The target is a putative nucleic acid-binding protein from archaea that contains a PIN domain. Its site is a surface formed by helices and the loops beside them, where hydrophobic side chains lie among acidic ones.

The target's sequence: MTLYDSSFLIDYLHGEPAPVEYAETHATDQAKTIHLVSYEVYLGELHKSGEPDFDAVSAALDWVTVVNYQSGQTSRHAAELMARLHDAGTPLGTIDGYITAAAWEMNETLATRDADFDTPAVRDEIDVDLV

The starting design, a helical minibinder of 94 residues: MLSIEEYRRLAEPLAERLERATRLSPEDRRIARLFARVFRRAAEAYARRGDEARARRLFFRARQLEIGAEYGSPRAVWIQAKAFIWFLEEIERE

Here is the predicted structure of the unmutated complex.
Amino acid sequence: MTLYDSSFLIDYLHGEPAPVEYAETHATDQAKTIHLVSYEVYLGELHKSGEPDFDAVSAALDWVTVVNYQSGQTSRHAAELMARLHDAGTPLGTIDGYITAAAWEMNETLATRDADFDTPAVRDEIDVDLV
Amino acid sequence: MLSIEEYRRLAEPLAERLERATRLSPEDRRIARLFARVFRRAAEAYARRGDEARARRLFFRARQLEIGAEYGSPRAVWIQAKAFIWFLEEIERE
Repeated sequence: MTLYDSSFLIDYLHGEPAPVEYAETHATDQAKTIHLVSYEVYLGELHKSGEPDFDAVSAALDWVTVVNYQSGQTSRHAAELMARLHDAGTPLGTIDGYITAAAWEMNETLATRDADFDTPAVRDEIDVDLV
Repeated sequence: MLSIEEYRRLAEPLAERLERATRLSPEDRRIARLFARVFRRAAEAYARRGDEARARRLFFRARQLEIGAEYGSPRAVWIQAKAFIWFLEEIERE
């Protein structure tokens, strides 16, 4: 099963062929994201040209479940992960660190358009599909 | 049943119209439901031939069109109108 990040979902909403085809292939069982990603997607909708339409975005992403992945361990795991990535010379931004930690804790493949996840250090922690 | 070219003449204007649309017209909803039926029939045919992976992809597309038509989401329908055009191209190559 797959955890989707903002870069993936934004390009999916833009109709990019690769994310659309990937979703069709992999979203048959529980496609997931986290609330921080959902927040970034809605921010993108607010900043596009034209009028924002959150209901249209939500309907277009009906195939994705937003999970509340915030246990008492998630913050610790994310911090420990970021320390390892920093030591490897490949730090991630705060939200990307939480996304990576969530994928690690849930044992999910991360589907992303962002090459910042495509490093040996990140791939040592999780499975990454760079779409 | 429409020909590939007749379906294309519905799908291309729909995709162009919906790219920046804020709502679906009744005609847009009707076309989306038509495309959903086409995807479901194709999916059922692939399932009968044992091609479960292709069947699942086409059922996914049909479901997204049905949701988009029901909730009035131009974005959901637009994404799948583009997928319908790709589908027509794939059929022509087969």

All the structures and outcomes here came from computation, so any change in binding is a prediction and not a measurement.

The binder began with its third helix against the target's Glu24, Thr25, Thr28, Asp62 and Trp63, and its fourth against Tyr12, Leu13, Pro17, Val20 and Ala60. Each variant was made by editing the working design, the best binder up to that point, and was compared with it.

The first variant, Y71R, ranked far higher. Tyr71, on the binder's third helix, had only grazed the target's Ala59. Arginine packed against that alanine, hydrogen-bonded to Ser58 and formed a salt bridge with Asp62. Its long, positively charged side chain apparently reached polar partners that the rigid ring had left unused. Y71R entered the working design.

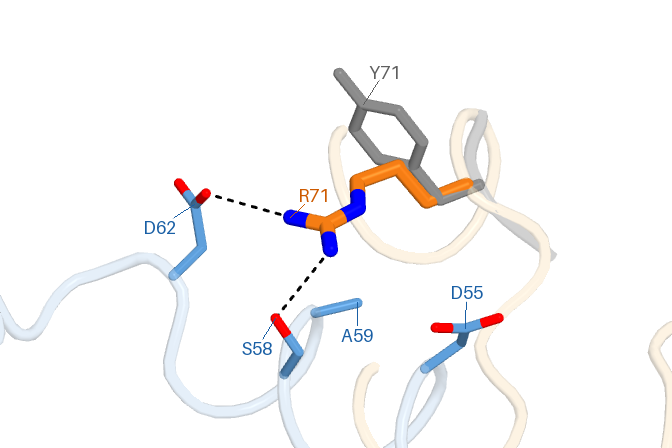
Y71R near the target's Ser58, Ala59 and Asp62, with the old side chain in gray, the new one in orange and target residues in blue. Here and below, any dashes link polar atoms that lie close in one sampled model; the text follows the consensus of the predictions, so the two can differ.

R56Q, R71D, P74I and A76V together came out far behind in the prediction, and the binder could not be placed reliably. Aspartate at 71 would put a negative charge where arginine had paired with the target's Asp62. That is a plausible cause, but the other edits also changed residues touching the target, at Thr28, Ala56 and Ala60, so none can be singled out.

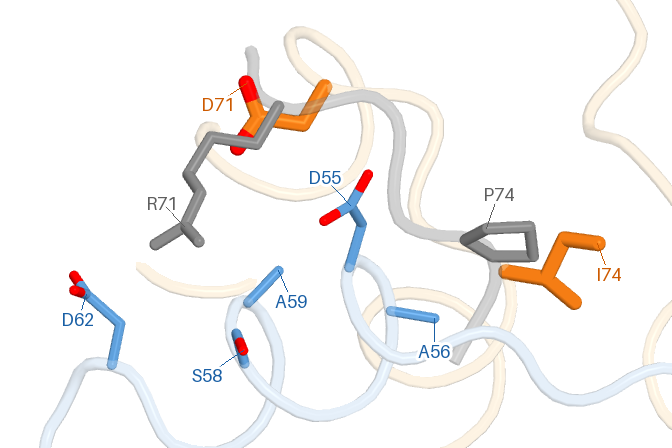
R71D and P74I near the target's Ala56, Ser58, Ala59 and Asp62.

The pair R57E and A83N ranked much lower. The binder's Arg57 had rested on the target's Glu24, and glutamate still packed there, as well as on Thr25. On the fourth helix, Asn83 made a hydrogen bond to Glu24, which alanine had hardly reached. Placing one acid beside another may have outweighed that bond, though the edits were not tested separately.

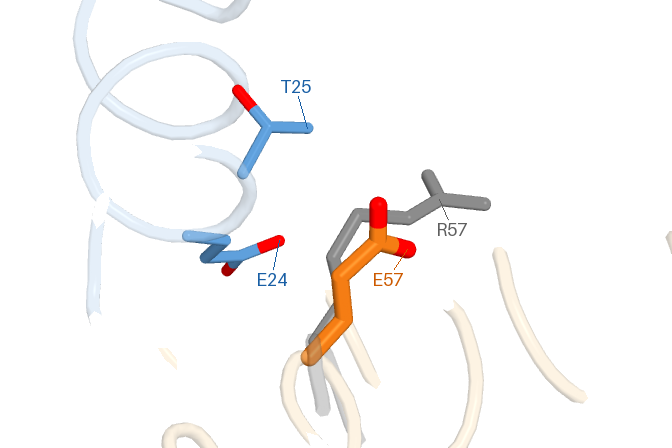
R57E beside the target's Glu24 and Thr25.

A variant combining A45E, R61M, W86R and I91V came out ahead. The binder's positions 45 and 91 had no lasting contact with the target before or after. Met61 still packed on the target's Glu24 but gave up arginine's salt bridge, and Arg86 lay on Pro17 as tryptophan had. Elsewhere, the binder's Gln80 gained a hydrogen bond to the target's Tyr12, while its Lys82 lost one to the backbone of Gly15. These mixed changes offer no clear explanation for the gain. All four edits were carried forward.

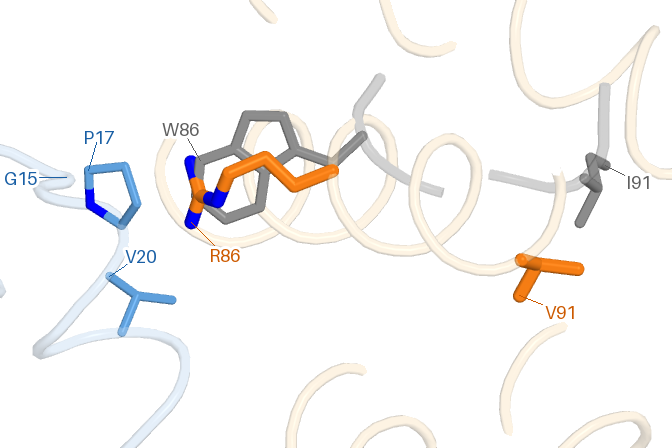
W86R and I91V, shown with the target's Gly15, Pro17 and Val20.

I67K was predicted to be very harmful. Ile67, on the binder's third helix, had packed against the target's Ala59 and Asp62. Lysine formed a salt bridge with Asp62 but left Ala59, and the binder's nearby Ser73 lost its hydrogen bond to the backbone of the target's Ala56. A compact hydrophobic fit seems to have been worth more here than another charge pair.

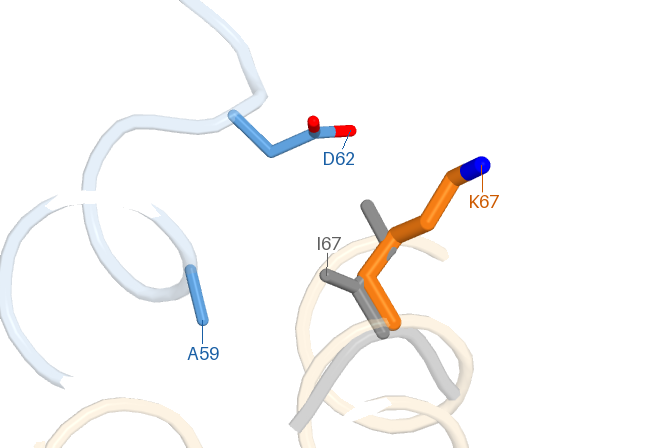
I67K beside the target's Ala59 and Asp62.

With I67L and I79T, the design ranked far lower and had no dependable bound position. Leucine keeps position 67 hydrophobic but branches differently. Threonine is smaller and more polar than the binder's Ile79, which had covered the target's Tyr12, Leu13 and Val20 from the fourth helix. Poorer packing at either spot could account for the result.

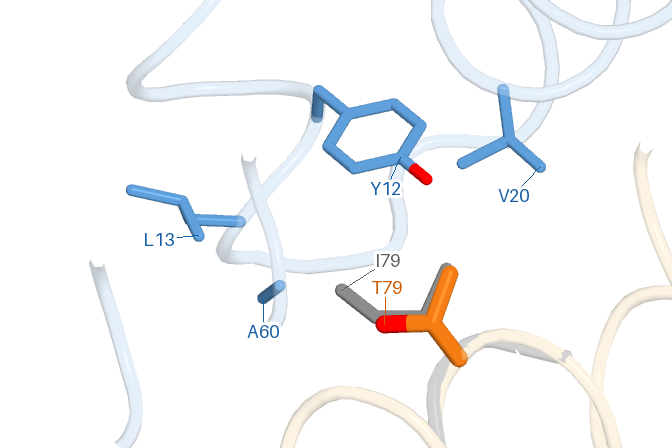
I79T, laid onto the earlier design's pose, with the target's Tyr12, Leu13, Val20 and Ala60.

R56F, R57Q, M61F and R71N, all on the third helix, put the next variant far behind, with its placement uncertain. In the working design, Arg57 had formed salt bridges with the target's Glu21 and Glu24, and Arg71 with Asp62. Neutral amides cannot make those bridges, and the lost positive charge probably hurt on this acidic surface. The added phenyl rings may also have contributed.

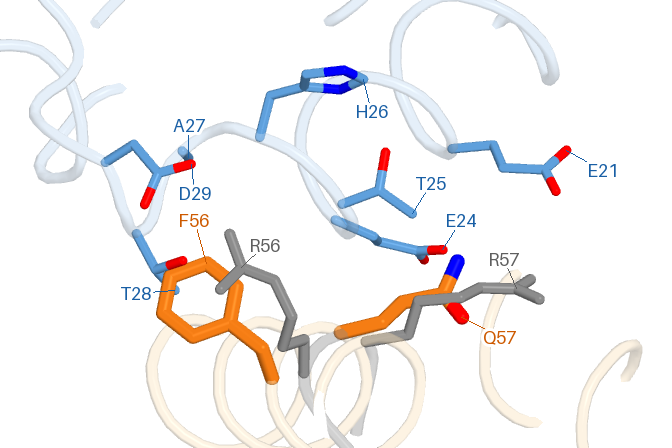
R57Q and R56F, laid onto the earlier design's pose, near the target's Glu21, Glu24, Thr25 and Thr28.

On its own, A76W ranked far lower, and the prediction settled on no clear arrangement of the two proteins. Ala76, early in the binder's fourth helix, had sat directly against the target's Ala60. Two alanines in contact imply closely spaced backbones, which likely left no room for tryptophan's large ring system.

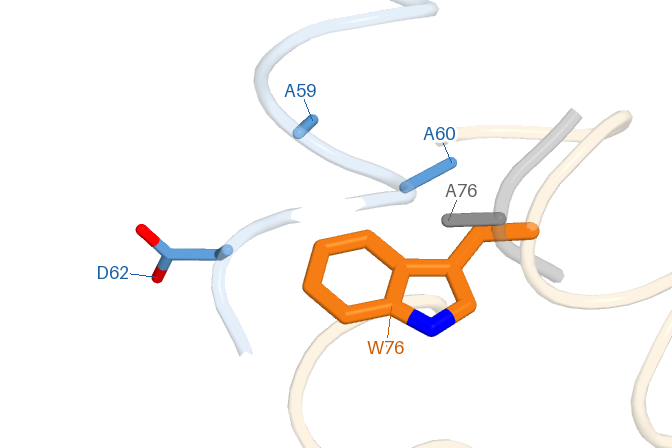
A76W near the target's Ala59, Ala60 and Asp62.

The reversal R71Y was predicted to be harmful. Tyrosine packed on the target's Ala59, but the hydrogen bond to Ser58 and the salt bridge with Asp62 disappeared. This supported the idea that arginine's value lay in its polar contacts, and the working design kept Arg71.

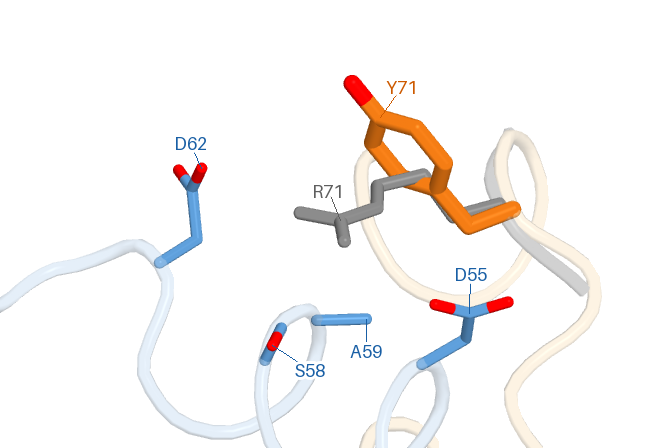
R71Y near the target's Ser58, Ala59 and Asp62.

I67D came out far behind. Isoleucine's packing on the target's Ala59 and Asp62 was lost, and the new aspartate sat close to the like charge of Asp62. A salt bridge gained elsewhere, from the binder's Arg86 to the target's Glu21, did not compensate. Since both charges had now fared badly at position 67, lost hydrophobic packing looked like the shared cause, with repulsion perhaps adding to it here.

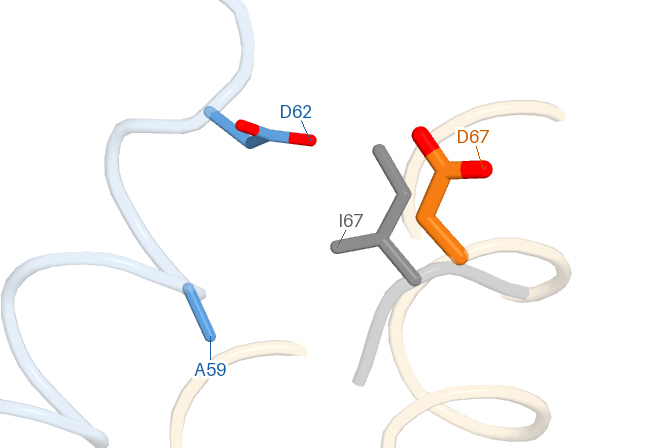
I67D beside the target's Ala59 and Asp62.

Together, A42R, R71Y, K82R and E90R ranked much lower. The binder's Arg82 hydrogen-bonded to the backbone of the target's Gly15, which lysine had only brushed. E90R removed a negative charge near the target's Glu21, and Arg42 stayed clear of the interface. Tyr71, however, again gave up the bonds to the target's Ser58 and Asp62. That edit had been harmful alone and probably explains part of the drop, so arginines added elsewhere were no substitute.

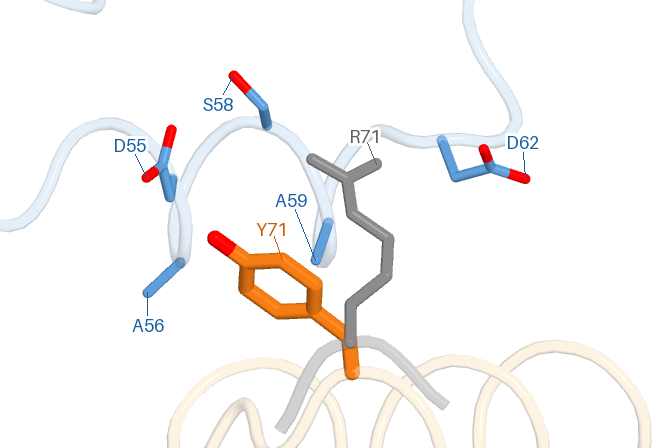
R71Y with the target's Asp55, Ala56, Ser58, Ala59 and Asp62.

The combination of A53R and R75L ranked higher. The binder's position 53 had no persistent target contact with either side chain. Arg75, near the start of the fourth helix, had been close to the target's Lys48, another positive charge. Leucine removed that pairing and packed on the target's Ala56, Val57 and Ala60. Trading repulsion for hydrophobic contact is the likelier explanation, although R75L was not tried alone. Both edits joined the working design.

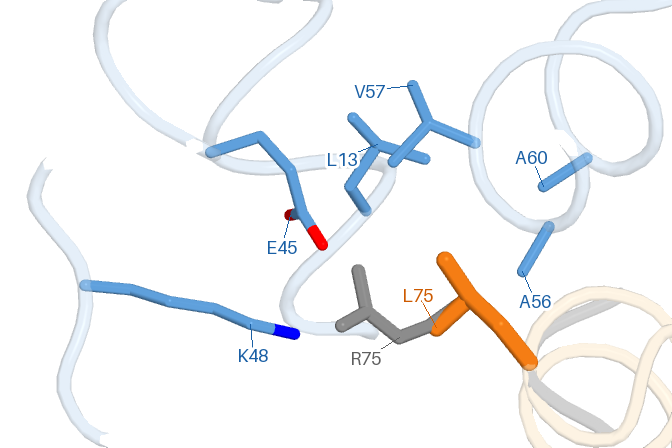
R75L among the target's Lys48, Ala56, Val57 and Ala60.

R56S, F60Y, I79Y and A83H were predicted to be very harmful as a group, leaving the binder without a convincing position. By then its Arg56 was hydrogen-bonding to the target's Thr28 and the backbone of Thr25, and pairing with Asp29, a reach serine cannot match. Its Phe60 had nestled among the target's Tyr12, Ala23, Glu24, Ala27 and Trp63. An added hydroxyl there, or larger side chains at 79 and 83, may have crowded the interface.

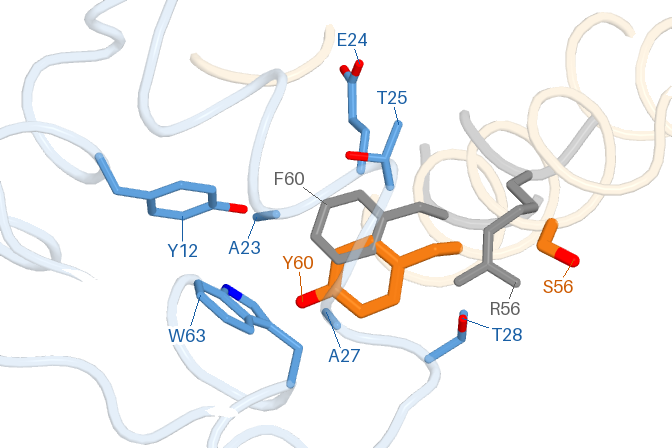
F60Y and R56S, laid onto the earlier design's pose, near the target's Tyr12, Glu24, Thr28 and Trp63.

The single edit R57Y ranked far lower. Tyrosine preserved arginine's packing on the target's Glu24 and Thr25, but not the salt bridge with Glu24. Contacts also shifted elsewhere: the binder's Gln80 lost its bond to the target's Tyr12, and its Arg86 left Pro17 and paired with Glu24. Packing alone was apparently not enough at position 57.

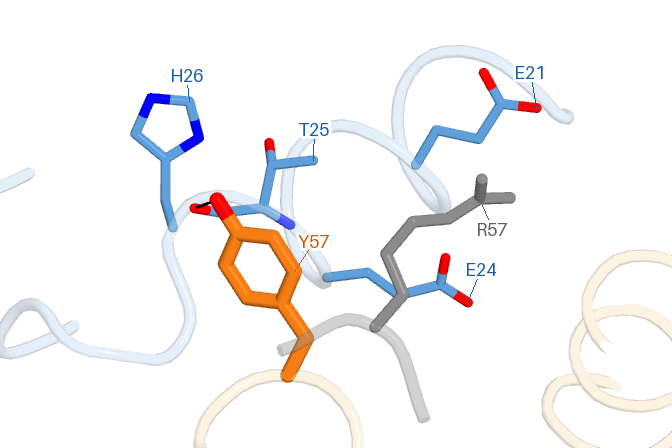
R57Y beside the target's Glu21, Glu24 and Thr25.

Q64N came out far behind, and no trustworthy model of the complex emerged. Gln64, in the binder's third helix, had packed against the target's Trp63. Asparagine has the same amide on a chain one carbon shorter and is less suited to helices. Lost reach or a less stable helix could be responsible, though the old contact alone does not explain so large an effect.

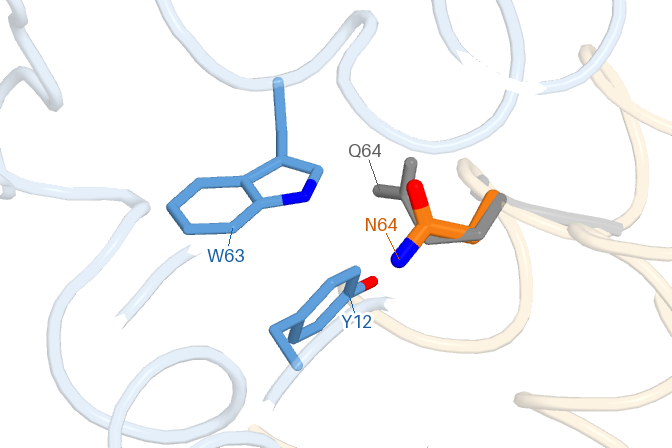
Q64N, laid onto the earlier design's pose, with the target's Tyr12 and Trp63.

A variant carrying R56H, M61F, R71Q and R86Y ranked far lower, with its binding position in doubt. It replaced arginines that had formed salt bridges with the target's Asp29 and Asp62 and a hydrogen bond to the backbone of Gly15. It also set a rigid ring where methionine had lain on the target's Glu24. Losing those polar anchors is a reasonable explanation, but the blame cannot be divided among the edits.

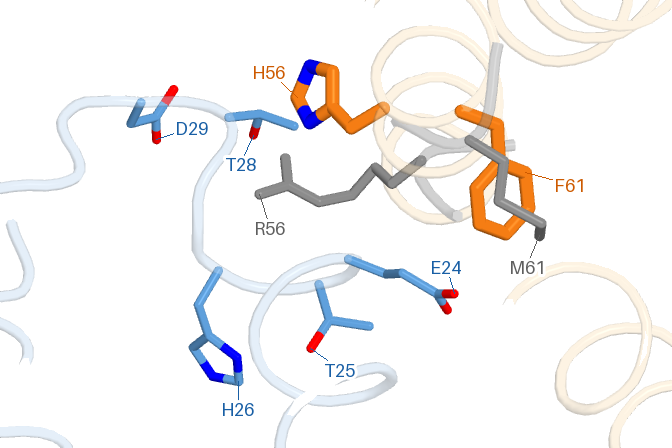
R56H and M61F near the target's Glu24, Thr25, Thr28 and Asp29.

R57K ranked lower. Lysine kept the positive charge and still packed on the target's Glu24, yet it lost the salt bridge and the contact with Thr25. Farther away, the binder's Ile79 slipped off the target's Leu13, and its Gln80 let go of Tyr12. The drop was smaller than with tyrosine, which suggests that charge helped, while arginine's longer reach and broad guanidinium tip supplied something more.

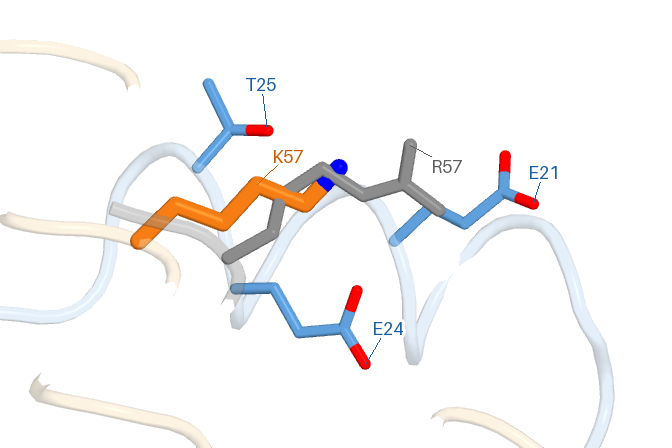
R57K beside the target's Glu21, Glu24 and Thr25.

R56I with I79N came out far behind, and the binder's placement was unreliable. Isoleucine at 56 could not reproduce arginine's bonds to the target's Thr25, Thr28 and Asp29. Asparagine at 79 would put a polar amide on the hydrophobic patch of the target's Tyr12, Leu13 and Val20. Each side chain seems mismatched to its surroundings, and either might have caused the loss.

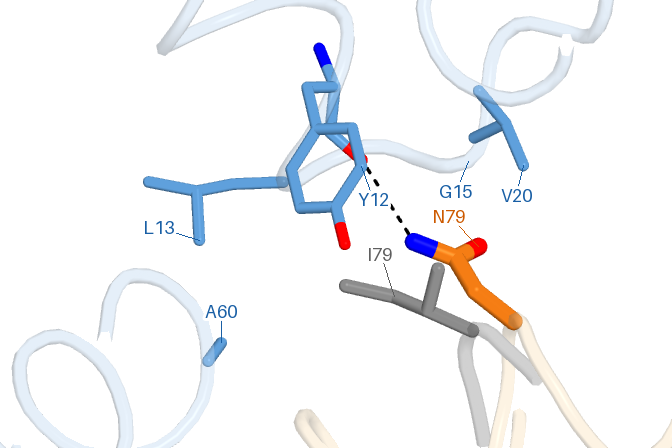
I79N with the target's Tyr12, Leu13, Gly15, Val20 and Ala60.

R57H was predicted to be very harmful, and the complex could not be modelled with confidence. Histidine is shorter than arginine and mostly uncharged at neutral pH, so it was unlikely to maintain the salt bridge with the target's Glu24. This agreed with the other replacements tried at position 57.

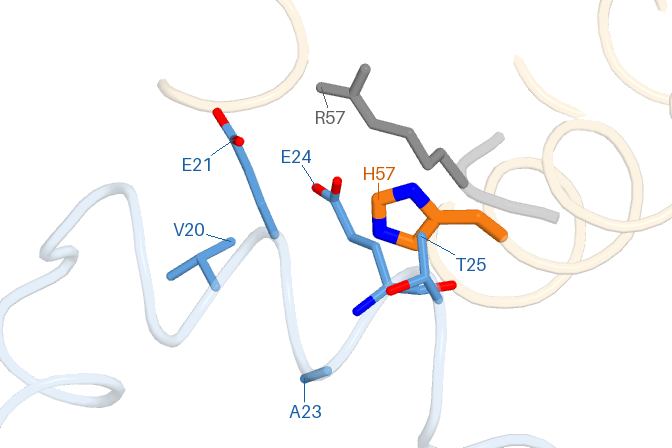
R57H, laid onto the earlier design's pose, near the target's Glu21, Glu24 and Thr25.

The best design overall was the working design that emerged from A53R and R75L, which also carried A45E, R61M, Y71R, W86R and I91V. It ranked far higher than the start, and its interface was predicted with confidence.

Its sequence: MLSIEEYRRLAEPLAERLERATRLSPEDRRIARLFARVFRRAAEEYARRGDERRARRLFFMARQLEIGAERGSPLAVWIQAKAFIRFLEEVERE

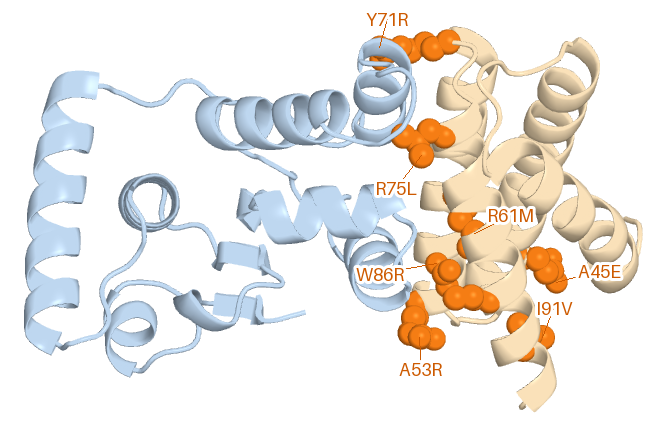
The whole final complex, with the target in pale blue, the binder in pale orange and side chains that differ from the start as orange spheres.

Against this target, the predictions favor arginines placed to reach particular acids. The clearest cases are the binder's Arg71, facing the target's Ser58 and Asp62, and its Arg57, facing Glu24, where even lysine fell short. The binder's Arg56 at Asp29 and Arg86 at the Gly15 backbone fit the same polar rim, though they were only changed alongside other residues.

Within that rim, the predictions favor close, uncharged packing. Single edits supported isoleucine at 67 against the target's Ala59, a small alanine at 76 against Ala60, and glutamine at 64 against Trp63. With less direct evidence, they also favor Phe60 by the target's Tyr12 and Trp63, Ile79 over Tyr12, Leu13 and Val20, and Leu75 over Ala56, Val57 and Ala60. They weigh against either charge at 67, bulk at 76, a shorter amide at 64 and, more tentatively, acids facing the target's Glu24 or Asp62 and a positive charge near its Lys48.